A protein surface that mixes greasy side chains with charged ones poses an awkward chemical problem. A binder has to shield the nonpolar parts from water without leaving charges or backbone hydrogen-bonding groups stranded, and it has to do both with one fold. Here that surface belongs to the host attachment protein from Xanthomonas, and the binder is a 65-residue minibinder.

The target sequence is: MSKLPDNTLIVVADRTTARLFRVNLAGETALLEQTEVLNPTPIEGVEDGDRPMTMDEAGFVRQIAERLYQDALRGQVEHLMLVADPHTLGQLRPLLHKEVQKRVVAELAKNHANSSRDDLEKLLVS

The binder starts as: QSYLDAYQLEQVEYLRSLIREEGLDPSSVSAEDLYNKYESLMDDGEIIPIAEFKKRLMDFVKQNA

All structures and outcomes here are computed predictions about the interface, and none is measured. Each mutant is built from the best design so far, called the reference, and compared with it. The first reference is the starting design, which the modelling cannot place on the target with confidence.

Is the Y14E mutant predicted to hold onto the target as well as the reference? No, it is predicted to hold on less well. The change replaces an aromatic ring in the binder's first helix with a negative charge. Neither design has a reliable placement, so no particular contact can be blamed.

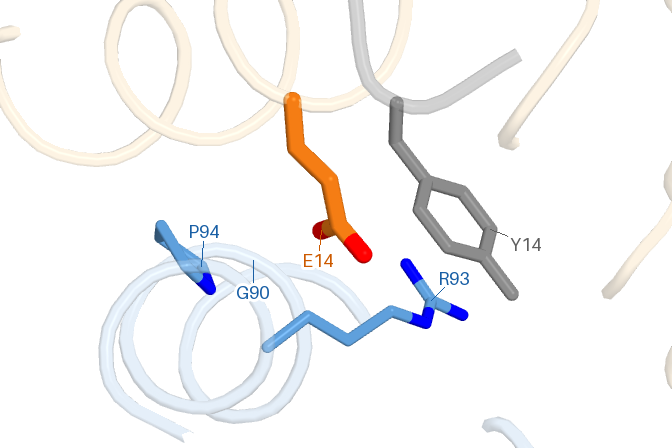
Y14E is shown with the old side chain in gray, the new one in orange, and target residues Gly90, Arg93 and Pro94 in blue. In every panel, a dashed line is a polar contact in that particular model; the text counts only contacts that most of the models share.

Is Y38R/E46D an upgrade over the reference for predicted binding? No, it is a predicted downgrade. The binder gains a positive charge in its second helix, and an acid in the following loop becomes shorter. The binding geometry remains uncertain, and the effects of the two changes cannot be separated.

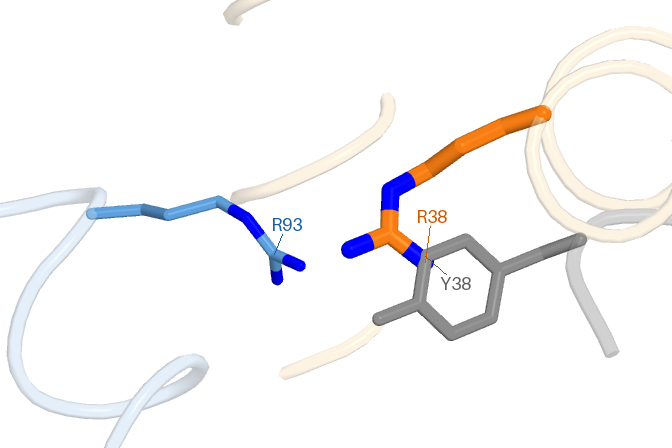
The Y38R change is shown with target Arg93.

True or false: the E21Y/I47L mutant is expected to bind less tightly than the reference. True, its predicted binding is looser. An acid in the first helix becomes aromatic, while a nonpolar loop residue has its branch point moved. With no dependable model of either complex, contacts offer no explanation.

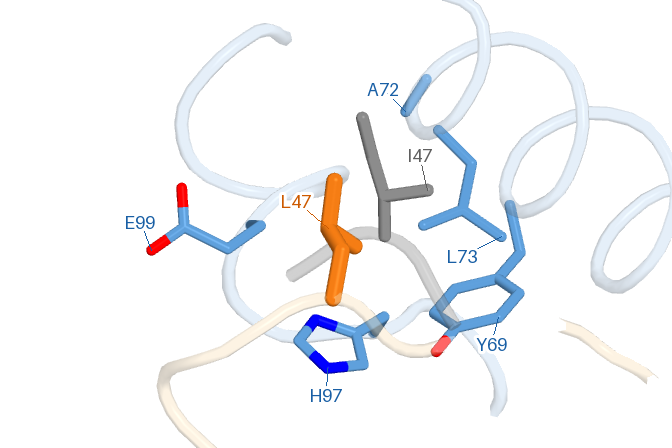
I47L is shown with the old binder laid onto the new pose, alongside target Tyr69, Ala72, Leu73, His97 and Glu99.

Is the E21D mutant a stronger predicted binder than the reference? No, the two are computed to be about equivalent. The binder's first helix keeps its charge on a shorter side chain, and Asp21 forms a salt bridge with target Lys98, where Glu21 had no trustworthy placement. The pairing makes chemical sense but brings no clear gain, so Glu21 stays.

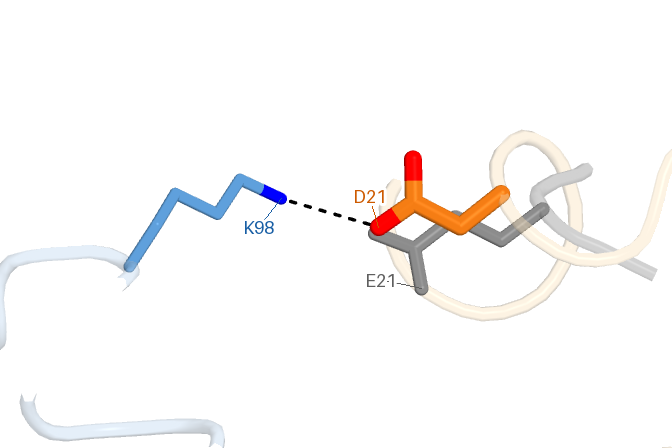
E21D is shown with target Lys98.

In the model, does the D44L mutant keep the reference's grip on the target? Yes, it is predicted to hold about as well. This loop position goes from acidic to nonpolar, but Leu44 finds no lasting partner on the target. A greasy side chain presumably has little to offer unless it is buried, and the change is not kept.

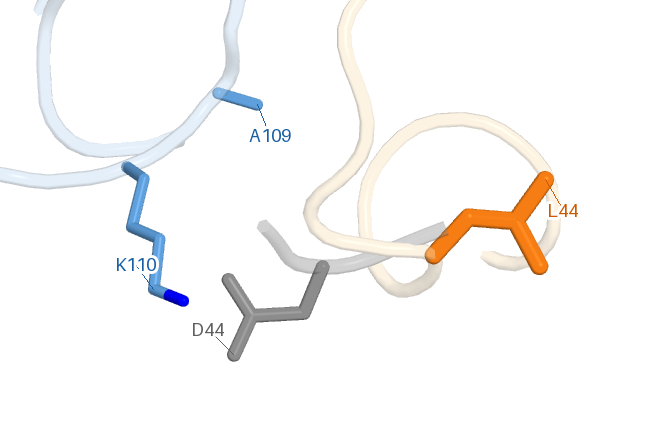
D44L is shown with target Ala109 and Lys110.

Does I47F count as an upgrade in predicted binding? No, it is computed to be a downgrade. A broad, flat ring replaces a compact branched side chain in the binder's loop. The complex is uncertain both before and after, which leaves the cause open.

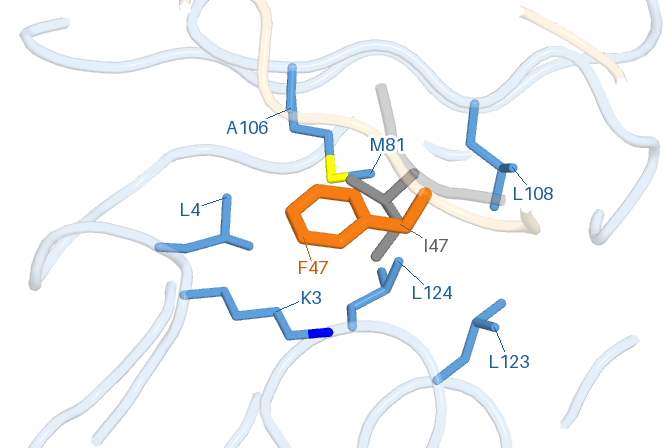
I47F is shown with target residues including Leu4, Met81, Ala106, Leu108 and Leu124.

True or false: Y14D/E46W is modelled as binding less tightly than the reference. True, the prediction is for weaker binding. The first helix trades a ring for an acid, and the loop trades an acid for a ring, without yielding a credible placement. This is the second setback involving an acid at binder position 14, although Trp46 could also be responsible.

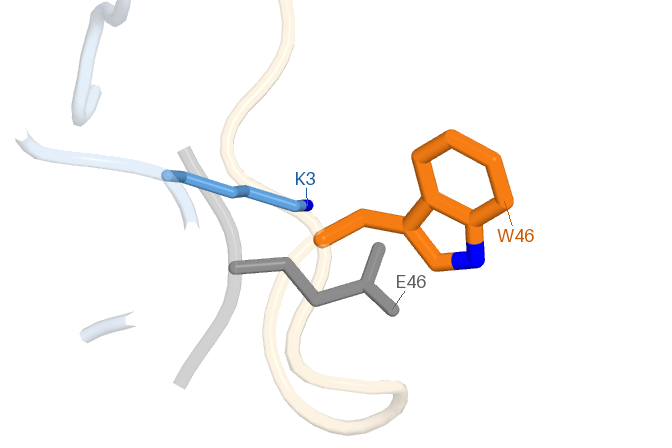
E46W is shown with the old binder laid onto the new pose, alongside target Lys3.

Is I50Y expected to make a stronger binder than the reference? No, it is expected to make a weaker one. Position 50, in the binder's third helix, receives a larger, aromatic side chain with a polar tip. Neither version settles convincingly on the target, so the loss cannot be traced to a contact.

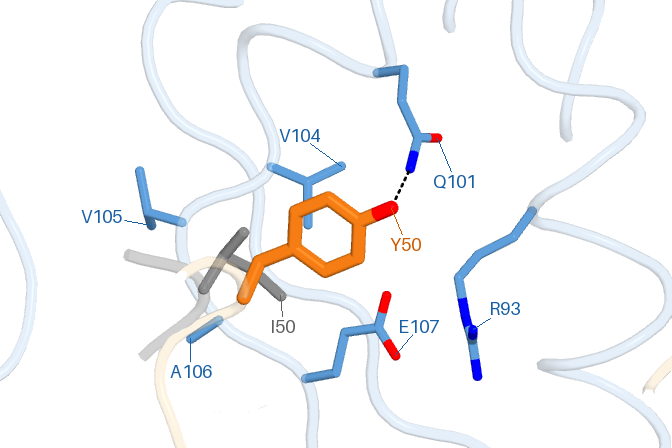
I50Y is shown with target Arg93, Gln101 and the stretch from Val104 to Glu107.

Is the I50W mutant predicted to hold on as well as the reference does? No, its computed hold is poorer. Tryptophan is bulkier still, and the placement is again unresolved. The two aromatic substitutions suggest that this binder position does not benefit from a large ring. The starting design remains the reference.

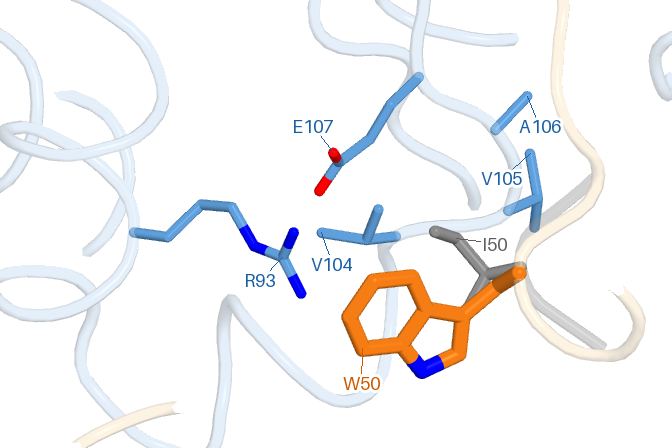
I50W is shown with target Arg93 and the stretch from Val104 to Glu107.

Is E10D an upgrade over the reference for modelled binding? Yes, it is a predicted upgrade. Removing one methylene from this acid in the binder's first helix gives a complex that can be placed, with Asp10 resting against target Pro94. Since the charge is unchanged, the shorter side chain may simply fit better against the target's helix. E10D is carried forward into the reference.

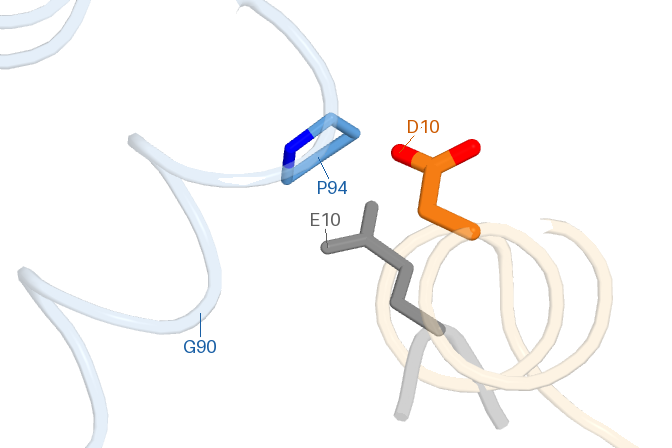
E10D is shown with target Gly90 and Pro94.

True or false: the Y38D mutant is predicted to bind less tightly than the reference. False; it is predicted to bind far more tightly. In the binder's second helix, Tyr38 lies against target Arg93 and hydrogen-bonds to it, whereas Asp38 makes a salt bridge with it. A full negative charge is probably the better match for the arginine.

Other contacts adjust too. Binder Tyr7 now meets target Gln91, Tyr14 meets Pro94, and Glu21 pairs with Lys98. Meanwhile, binder Gln11 gives up hydrogen bonds to Arg93 and the Gly90 backbone, and Ile50 leaves Ala106. The gain may therefore reflect a broader reseating as well as the new ion pair. The reference now carries E10D/Y38D.

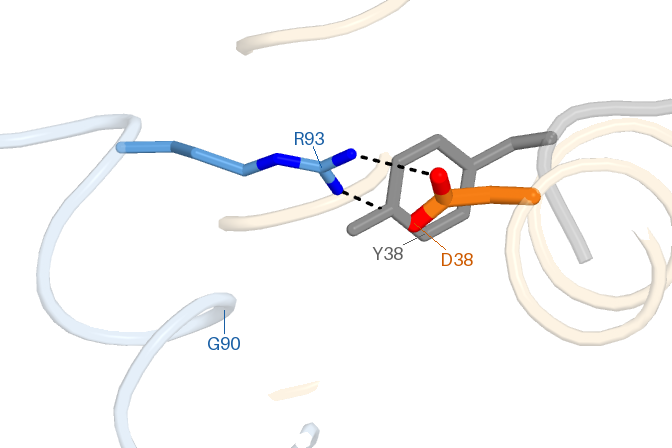
Y38D is shown with target Gly90 and Arg93.

Is the D38P mutant a stronger binder than the reference, according to the prediction? No, it is predicted to be far weaker. The salt bridge to target Arg93 disappears, and Pro38 makes no consistent contact in its place. Binder Glu21 also loses Lys98, and Met42 loses Pro86. Proline removes the charge and cannot donate a helical backbone hydrogen bond, so both lost pairing and a disturbed helix are plausible causes.

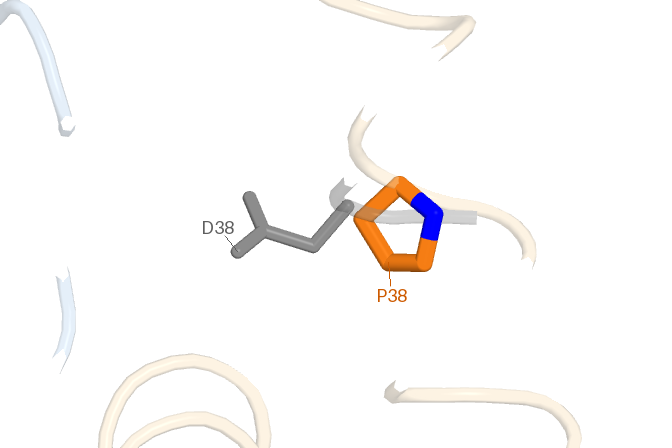
D38P is shown with the old binder laid onto the new pose, with no target residue near enough to draw.

Does the M42G/I47F mutant keep as good a computed hold as the reference? No, its predicted hold is much worse. Met42, in the binder's second helix, covers target Pro86, Leu89 and Ala109, and glycine has no side chain to do that job. In the loop, Ile47 touches Met1, Met81 and Leu108, while Phe47 keeps Met81 and otherwise turns to Leu4, Ala106 and Leu124.

The whole binder shifts. Its Tyr7 leaves His87 and Gln91, Gln11 moves from Gly90 to Pro86, and Tyr14 picks up Leu89 and a hydrogen bond to Glu107. Lost nonpolar packing is a likely contributor, but I47F alone also fared badly in the starting design, so M42G cannot take all the blame.

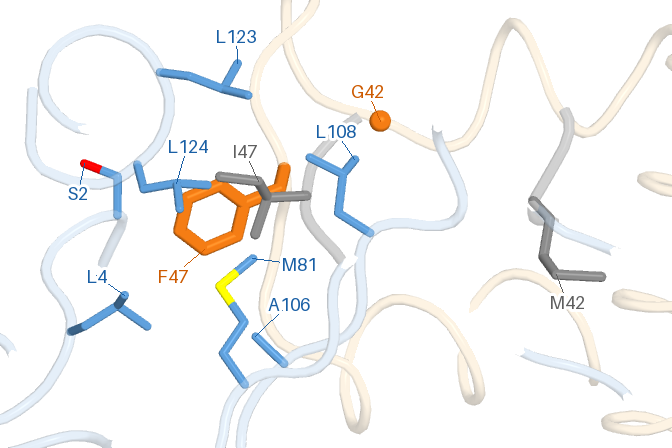
M42G/I47F is shown with target residues including Leu4, Met81, Ala106, Leu108 and Leu124.

Is Q11R/E13D an upgrade over the reference for expected binding? Yes, it is a large predicted upgrade. Both changes lie in the binder's first helix. Arg11 sits against target Gly90, as Gln11 does, and brings a positive charge close to Arg93, which would ordinarily be unfavorable. Position 13 has no regular contact with the target as either acid. The contacts do not explain the gain, and neither change can be credited alone. Both join E10D/Y38D in the reference.

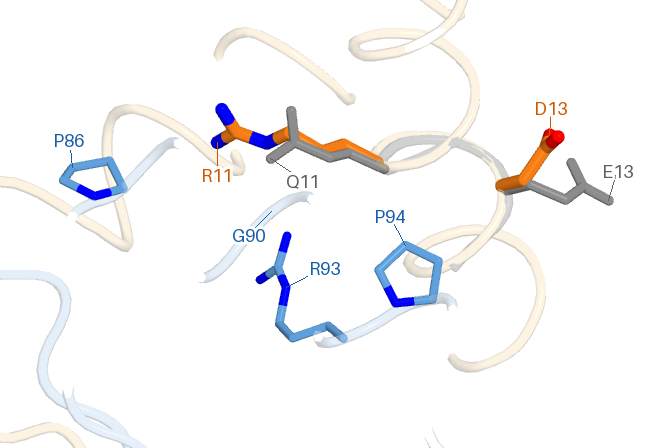
Q11R/E13D is shown with target Pro86, Gly90, Arg93 and Pro94.

True or false: the D10R mutant is computed to bind less tightly than the reference. True, its predicted binding is far weaker. Binder Asp10 nestles against target Pro94, but with Arg10 the complex can no longer be placed reliably. Together with the advantage of aspartate over glutamate, this suggests that a short side chain suits the spot, though the charge reversal may matter too.

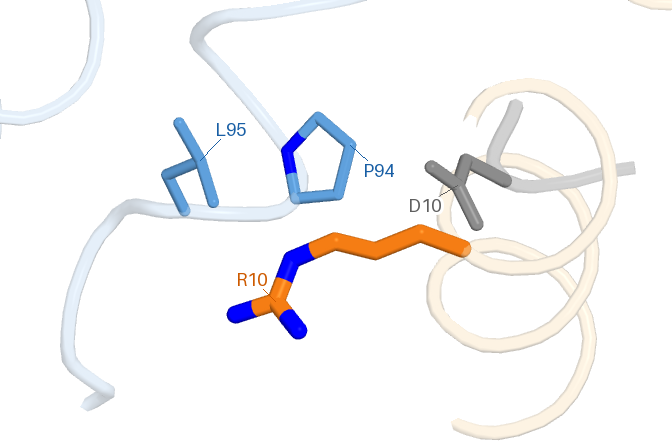
D10R is shown with target Pro94 and Leu95.

Is the I50L mutant modelled as a stronger binder than the reference? No, predicted binding is roughly equivalent. Binder Leu50 preserves the packing against target Val104 and Val105 and the backbone hydrogen bond with Val105. It drops the contact that Ile50 makes with Glu107, while binder Tyr14 gains one with Gln101. An aliphatic side chain of the same size seems to serve about equally, and Ile50 stays.

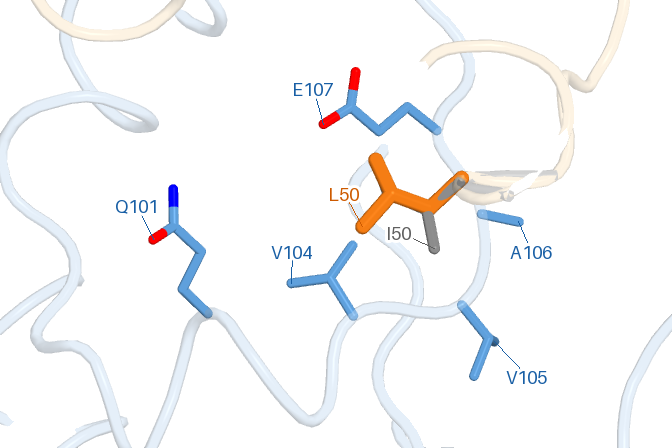
I50L is shown with target Gln101 and the stretch from Val104 to Glu107.

Is the A31P mutant expected to hold the target as well as the reference? No, it is expected to hold on much less well. Neither alanine nor proline at this position in the binder's second helix keeps contact with the target, yet binder Ile48 loses its packing against Glu107. The effect is probably indirect, with proline's constrained backbone altering how the helix and the following loop are presented.

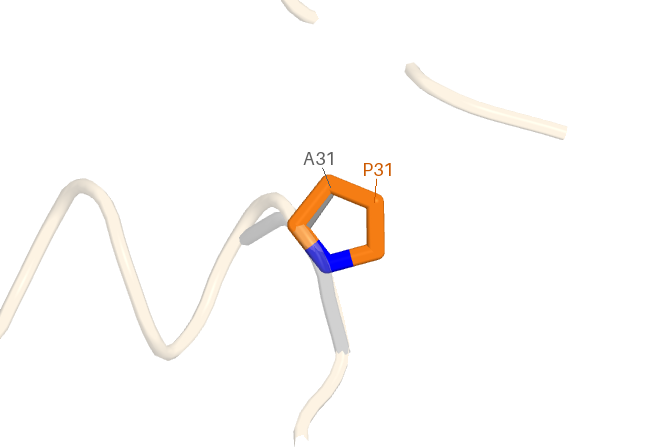
A31P is shown with the old binder laid onto the new pose, with no target residue close enough to appear.

Is I50V an upgrade over the reference for predicted binding? No, it is a steep predicted downgrade. Binder Ile50 touches target Val104, Val105 and Glu107 and shares a backbone hydrogen bond with Val105. With valine, just one carbon smaller, the model loses any assured placement. Since leucine is tolerated and both aromatics did worse in the starting design, the position appears to need a closely matched size.

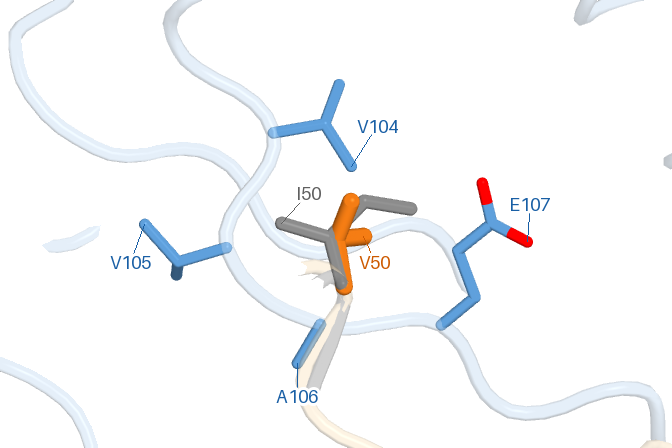
I50V is shown with the target stretch from Val104 to Glu107.

The best design overall carries E10D/Q11R/E13D/Y38D. It is predicted to bind far better than the start, and its interface is modelled with confidence.

Its sequence is: QSYLDAYQLDRVDYLRSLIREEGLDPSSVSAEDLYNKDESLMDDGEIIPIAEFKKRLMDFVKQNA

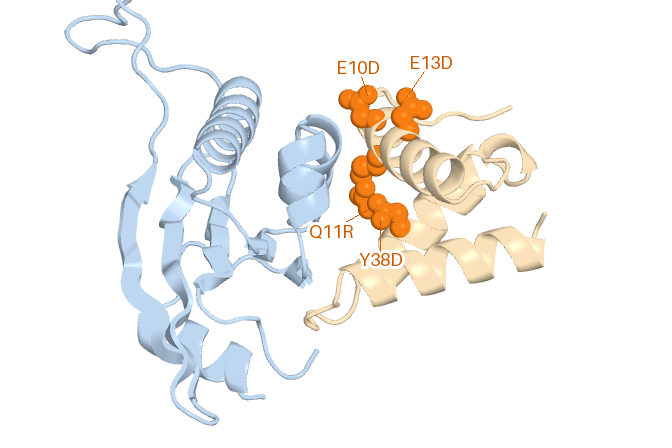
The final complex is shown with the target in pale blue, the binder in pale orange, and side chains that differ from the start as orange spheres.

The predictions favor a binder that engages both the target's helical face and the neighboring strand. On the helical face, binder Tyr7 covers His87, Gly90 and Gln91 and hydrogen-bonds to the His87 backbone, while Tyr14 lies over Arg93 and Pro94. A short aspartate is preferred at position 10, against Pro94. Arg11 on Gly90 is supported only in combination with Asp13. The target's positive charges are met by acids, most clearly with Asp38 at Arg93, and also with Glu21 at Lys98.

Toward the strand, the predictions favor well-fitted nonpolar side chains. Binder Met42 covers Pro86, Leu89 and Ala109, Ile47 meets Met81 and Leu108, and Pro49 touches Met1. Isoleucine or leucine suits position 50, against Val104 and Val105, and the backbones of binder residues 48 and 50 hydrogen-bond with Glu107 and Val105.

The computed results argue against proline at binder positions 31 and 38, arginine at 10, glutamate at 14, and phenylalanine at 47, whether alone or with glycine at 42. At position 50, they disfavor both large aromatic rings and the smaller valine.